Side-chain changes in a minibinder against Streptomyces SsgA

The target is a Streptomyces protein of the SsgA family, which regulates sporulation and cell division. The site considered here spans strands and loops rich in charged residues and a partly hydrophobic helix near the C-terminus.

Target sequence: MNTVLHDKLFMRLRDLPVLAHVSYDEDDPYAVRMAFTDGTRVYAEWRLDRGMLREGIRHEVGEGDVRVWPEDGVHIELCGEADFTVGRAALEHFLARTYEAVPEGDEHVDVDALVSRLLATS

Starting binder, 64 residues: GILKLLFIFRKKNEETGWKELYFEYLEFDSDDSRETIEARANQTLKDAKEQKKRPKEILILPPN

Every structure and binding effect described here is predicted by computation, and none is measured. Each variant is built on the incumbent, the best design so far, and its changes are carried forward only if it replaces that design. All changes are to the binder.

On the matter of Arg34Gln with Asn42Ser, predicted binding suffers. Both lie in the binder's helix, where one removes a positive charge and the other shortens a polar side chain. Neither design docks reliably, so contacts cannot explain the decline.

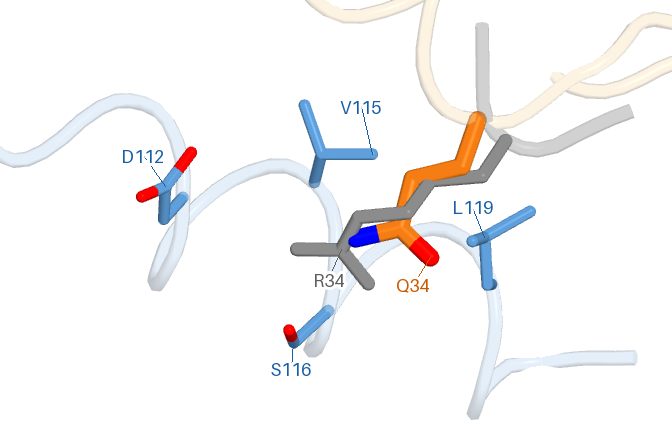
Arg34Gln is shown with the old side chain in gray, the new one in orange, and target Asp112, Val115, Ser116 and Leu119 in blue. Dashes in these pictures mark polar contacts in a single prediction; the text follows the consensus of the predictions, so the two can differ.

In terms of binding the target, Leu21Asn is expected to leave the binder on par with the incumbent. A polar amide replaces a hydrophobic group in the second strand, but the binder still has no well-defined placement. Leu21 stays.

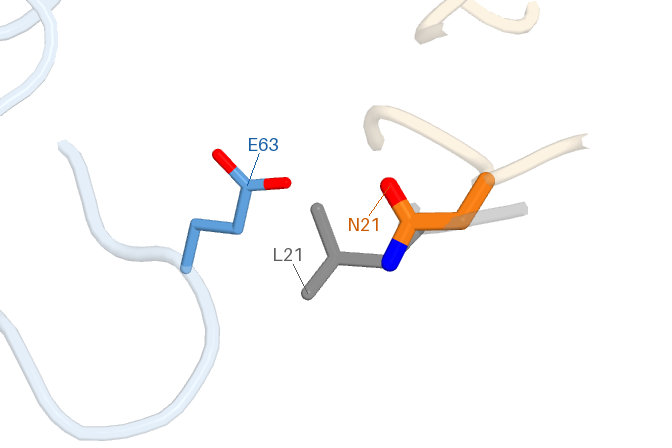
Leu21Asn is shown with target Glu63.

For the Tyr25Asp variant, the computed affinity holds steady. Exchanging a second-strand aromatic ring for a small acid leaves the docking uncertain, and the change is not kept.

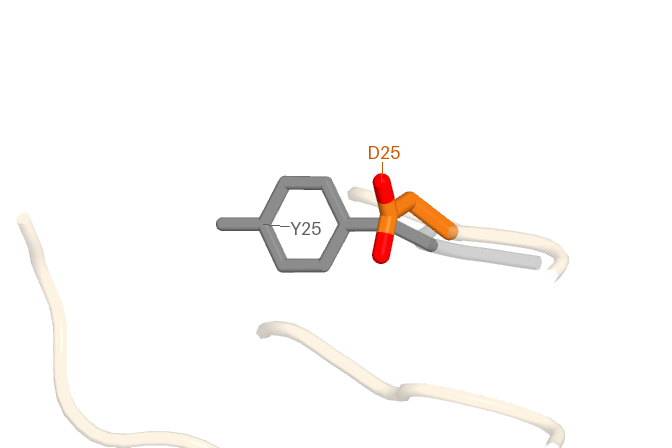
Tyr25Asp is shown, with no target residue near enough to draw.

If we introduce Phe28Leu and Glu57Asp, we see looser predicted binding. These shrink side chains in the second and third strands, respectively. Without a dependable model of the complex, the cause is unclear, and the starting design remains the incumbent.

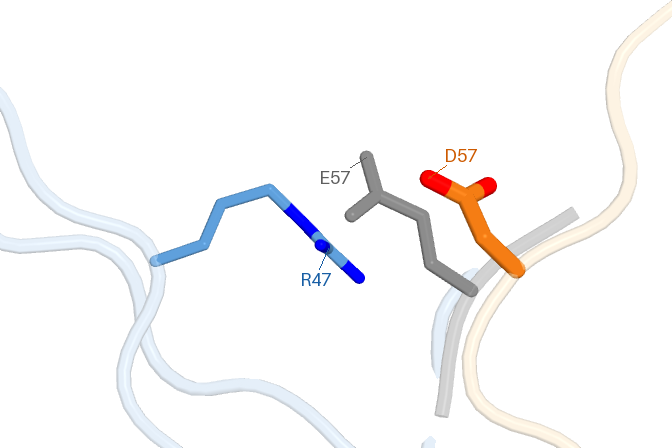
Glu57Asp is shown with target Arg47.

With Lys19Tyr and Glu38Lys, predicted binding improves greatly, and the binder now takes a definite position. Tyr19, in the second strand, lies against target Met52, Glu55, Val61 and Glu63, hydrogen-bonds to Glu55, and pairs its backbone with that of target Gly62. Lys38, in the helix, touches target Val111 and forms a salt bridge with target Asp112. The ring plausibly supplies a broad packing surface while the charge reversal turns repulsion into attraction, but their contributions cannot be separated. This variant becomes the incumbent.

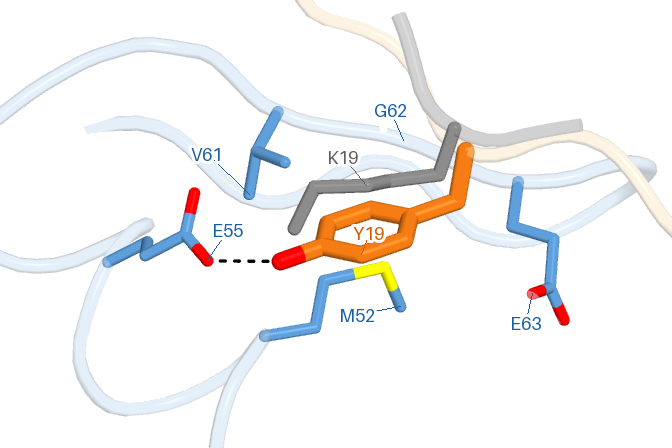
Lys19Tyr is shown with target Met52, Glu55, Val61, Gly62 and Glu63.

In modelled binding, Lys56Ile makes the binder far inferior to the incumbent. This third-strand position keeps its backbone hydrogen bond to target Arg47 but loses its salt bridge to target Glu63, suggesting that the charge matters. Binder Tyr19 also stops packing against target Glu55, and a new bridge from binder Arg34 to target Asp112 does not compensate.

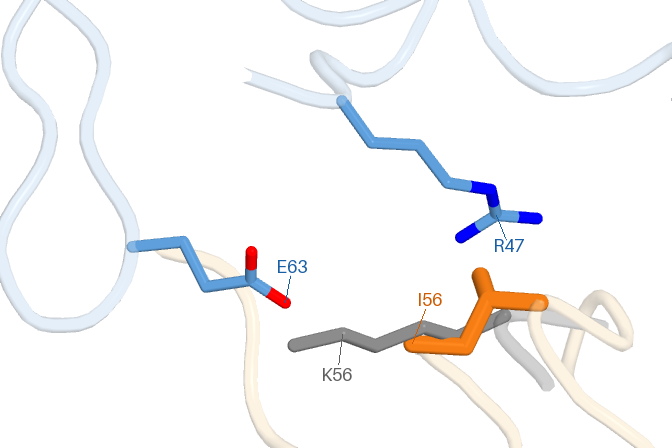
Lys56Ile is shown with target Arg47 and Glu63.

For the Gly17Phe variant, the predicted affinity is essentially unchanged. The second-strand glycine only grazes target Val61, whereas phenylalanine rests on target His59. Binder Lys12 and Trp18 gain contact with target Glu55 and Glu63, respectively, but binder Tyr19 loses its packing against Glu55. These effects may cancel, and Gly17 stays.

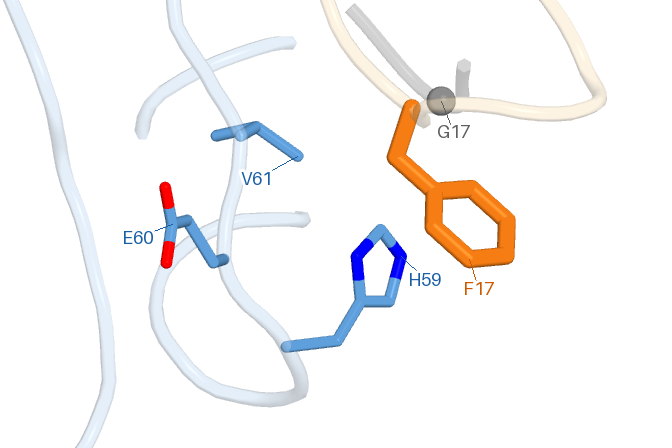
Gly17Phe is shown with target His59, Glu60 and Val61.

Introducing Arg54Lys gives looser computed binding. In the third strand, arginine lies against target Tyr30 and pairs with target Asp49, while lysine holds no persistent contact. Charge alone appears insufficient, perhaps because this spot suits arginine's longer reach and flat guanidinium group.

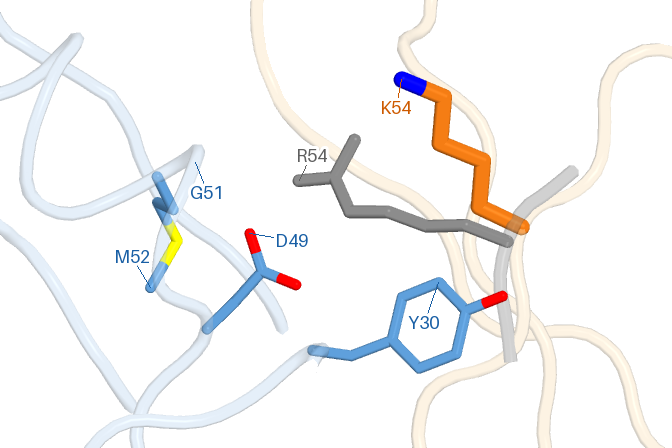
Arg54Lys is shown with target Tyr30, Asp49, Gly51 and Met52.

On the matter of Lys38Ile with Arg54Asn, predicted binding suffers severely. Ile38 meets target Val111 and Val115, and Asn54 still touches target Tyr30, but the salt bridges from these positions to target Asp112 and Asp49 disappear. Binder Tyr19 also loses some packing. The neutral side chains seem poor substitutes for the charged ones, although neither change can be blamed alone.

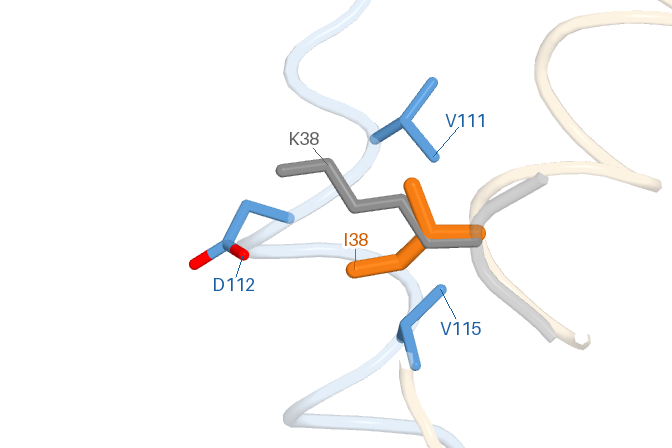
Lys38Ile is shown with target Val111, Asp112 and Val115.

In terms of predicted binding, Arg10His leaves the binder level with the incumbent. Arg10, in the first strand, forms salt bridges with target Asp49 and Glu63. Histidine stays against both and hydrogen-bonds to Glu63, which may suffice. Binder Arg54 loses its contacts with target Tyr30 and Asp49 at no net cost, so their value may depend on context. The change is not kept.

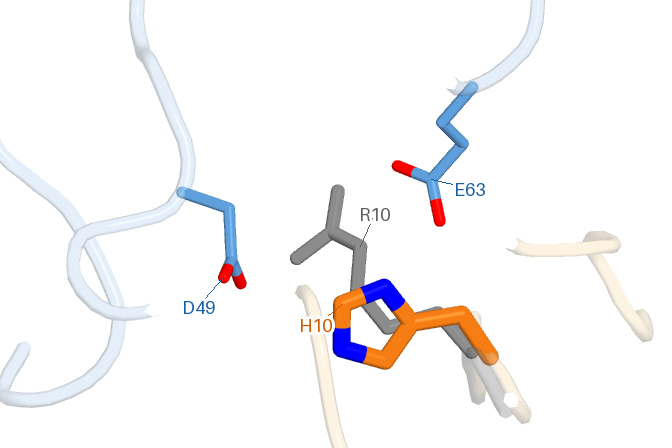
Arg10His is shown with target Asp49 and Glu63.

For the variant combining Leu5Phe and Arg10Leu, the modelled affinity holds steady. Phe5, in the first strand, covers target Leu114 and Leu118 as leucine does. Leu10 touches target Asp49 and Glu63 without charge pairing, again suggesting that the Arg10 bridges are dispensable, though Phe5 could mask a loss. Neither change is kept.

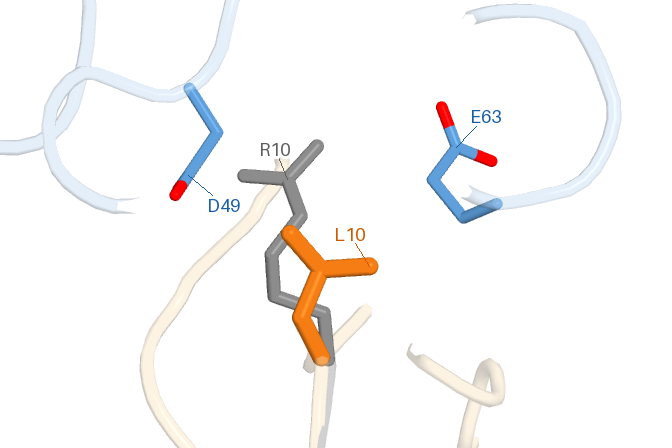
Arg10Leu is shown with target Asp49 and Glu63.

If we introduce Leu3Phe, we see weaker predicted binding. Either side chain reaches target Leu118 and Ser122 from the first strand, but binder Ile37 now separates from target Leu119, and binder Pro55 from target Val109. The bulkier ring may disturb the fit elsewhere.

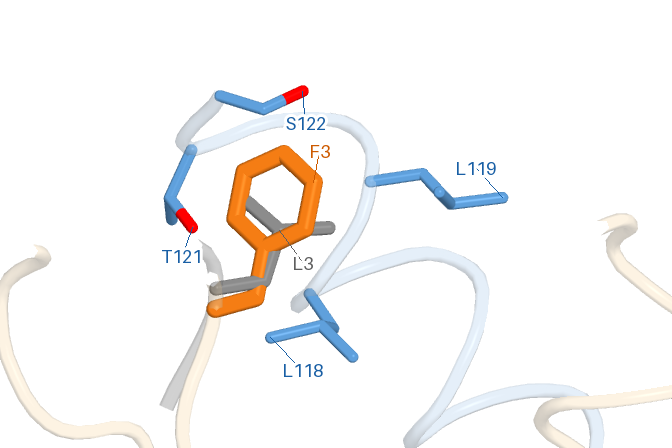
Leu3Phe is shown with target Leu118, Leu119, Thr121 and Ser122.

With Ala41Tyr, computed binding suffers. This helix alanine only brushes target Val111, while tyrosine presses against both Val111 and Leu114. However, binder Tyr19, Arg34 and Asn42 lose contact with target Met52, Leu119 and Val111, respectively, and binder Lys56 approaches the like charge of target Arg47. The large ring probably shifts the binder on the target.

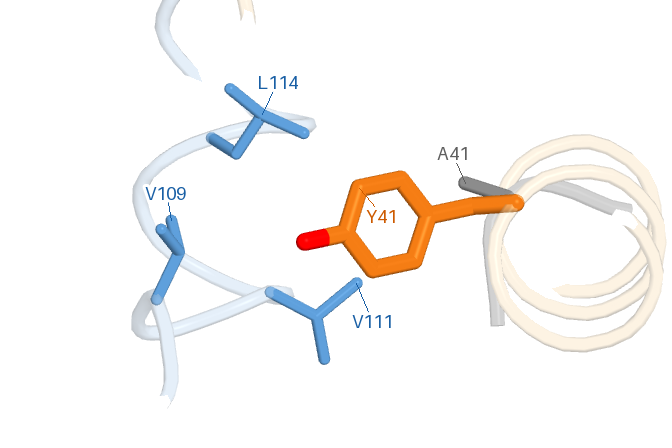
Ala41Tyr is shown with target Val109, Val111 and Leu114.

In terms of binding the target, Tyr19His with Lys38Arg is expected to make the binder inferior to the incumbent. His19 preserves the hydrogen bonds to target Glu55 and Gly62, and Arg38 the bridge to target Asp112. Yet their packing against target Met52, Val61 and Val111 is lost, as are the contacts of binder Arg54. This suggests that nonpolar fit matters alongside polar pairing, without isolating either change.

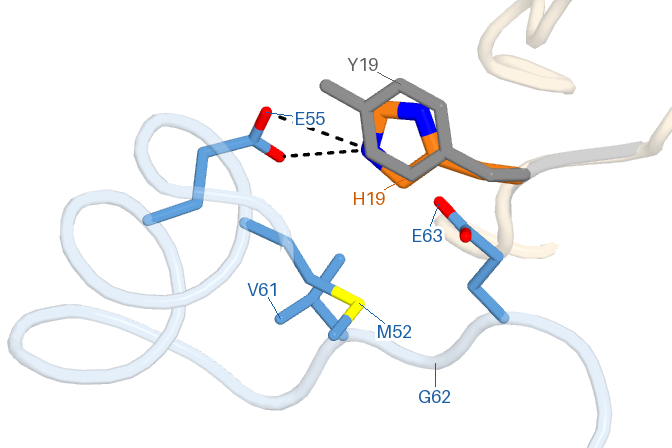
Tyr19His is shown with target Met52, Glu55, Val61, Gly62 and Glu63.

For the Gly17Asn variant, the predicted affinity improves. Asparagine reaches target His59, and binder Trp18 gains contact with target Glu63. Phenylalanine makes those gains too, so the advantage may be that the smaller, polar asparagine leaves binder Tyr19 seated against target Glu55. This variant becomes the incumbent.

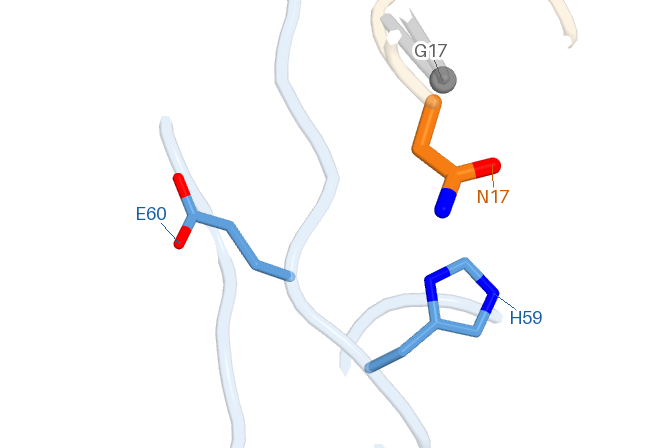
Gly17Asn is shown with target His59 and Glu60.

Introducing Ile60Trp gives much looser modelled binding. The third-strand isoleucine sits against target Arg117 and Leu118, whereas tryptophan meets Leu118 and Thr121. Binder Pro55 and Ile58 both leave target Val109, and binder Ile37 leaves target Leu119. The indole seems too large to preserve the surrounding hydrophobic fit.

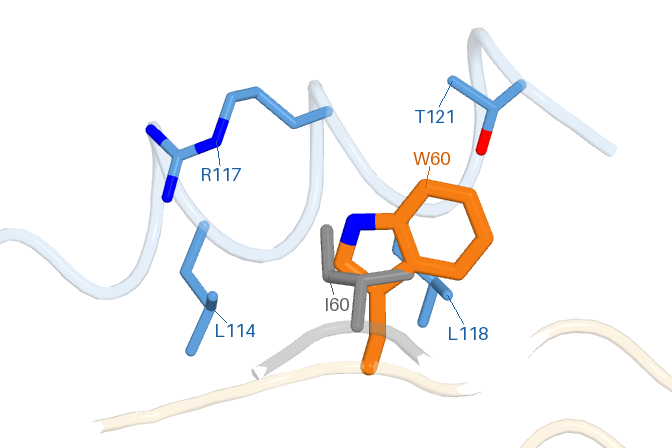
Ile60Trp is shown with target Leu114, Arg117, Leu118 and Thr121.

On the matter of Leu21Asn in the current incumbent, predicted binding improves. Leucine merely touches target Glu63, while asparagine hydrogen-bonds to it, likely a better match for a carboxylate. Binder Lys56 also packs against Glu63, although binder Glu57 loses its bridge to target Arg47. The same change is neutral in the starting design, perhaps because the bond requires a settled interface. This variant becomes the incumbent.

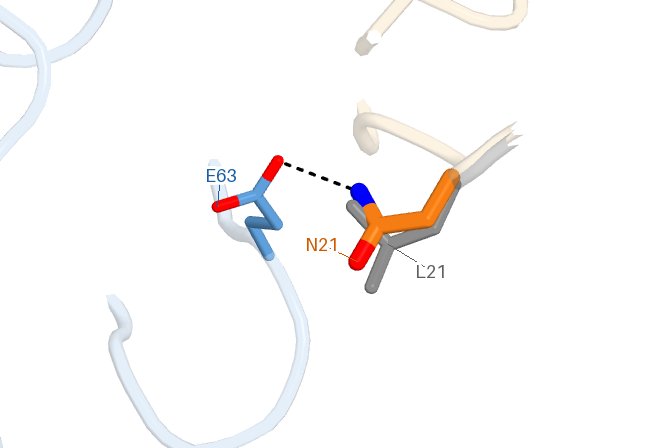
Leu21Asn is shown beside target Glu63.

In computed binding, Arg34Leu makes the binder far inferior to the incumbent. Arginine lies along target Val115 and Leu119 and hydrogen-bonds to target Ser116, whereas leucine scarcely reaches them. Despite new contacts along the binder's helix, binder Leu3 and Leu5 lose their hold on target Leu118, and Leu5 on target Leu114. Arginine's length and polar tip probably help position this whole patch.

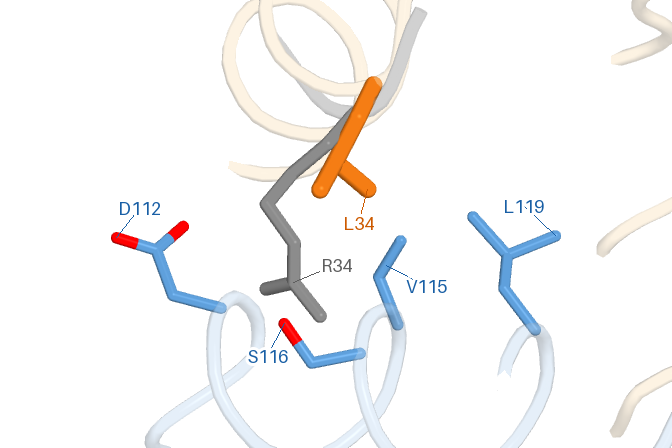
Arg34Leu is shown with target Asp112, Val115, Ser116 and Leu119.

The best design overall carries Gly17Asn, Lys19Tyr, Leu21Asn and Glu38Lys. It has a confidently modelled interface and is predicted to bind far better than the starting design.

Final sequence: GILKLLFIFRKKNEETNWYENYFEYLEFDSDDSRETIKARANQTLKDAKEQKKRPKEILILPPN

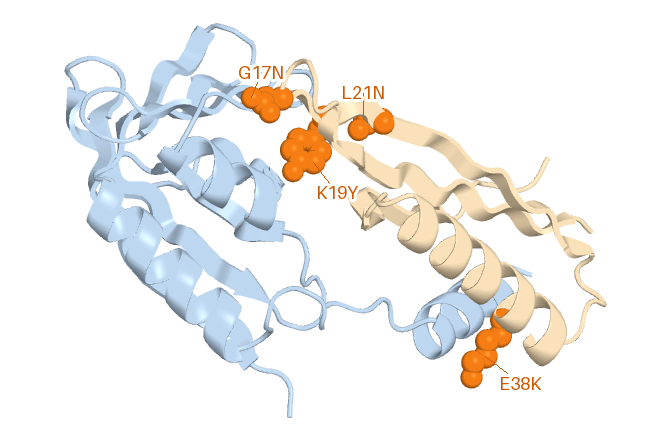
The final complex is shown with the target in pale blue, the binder in pale orange, and side chains that differ from the start as orange spheres.

Across the target's acidic surface, the predictions favor a mix of packing and polar partners. Binder Tyr19 supplies a ring against target Met52 and Val61 and a hydrogen bond to Glu55, with binder Trp18 packing nearby. Small amides suit binder positions 17 and 21, facing target His59 and Glu63. Binder Lys38, Arg54 and Lys56 offer positive charges to target Asp112, Asp49 and Glu63, respectively, whereas charge at binder position 10 appears optional.

Around the target's C-terminal helix, the predictions favor moderately sized hydrophobic side chains at binder positions 3, 5, 37, 58 and 60, a small residue at 41, and a long, polar-tipped arginine at 34. They argue against aromatic bulk at 3, 41 and 60, aliphatic replacements at 34 and 56, and even lysine at 54. Added local contact tends not to help when existing packing is lost elsewhere.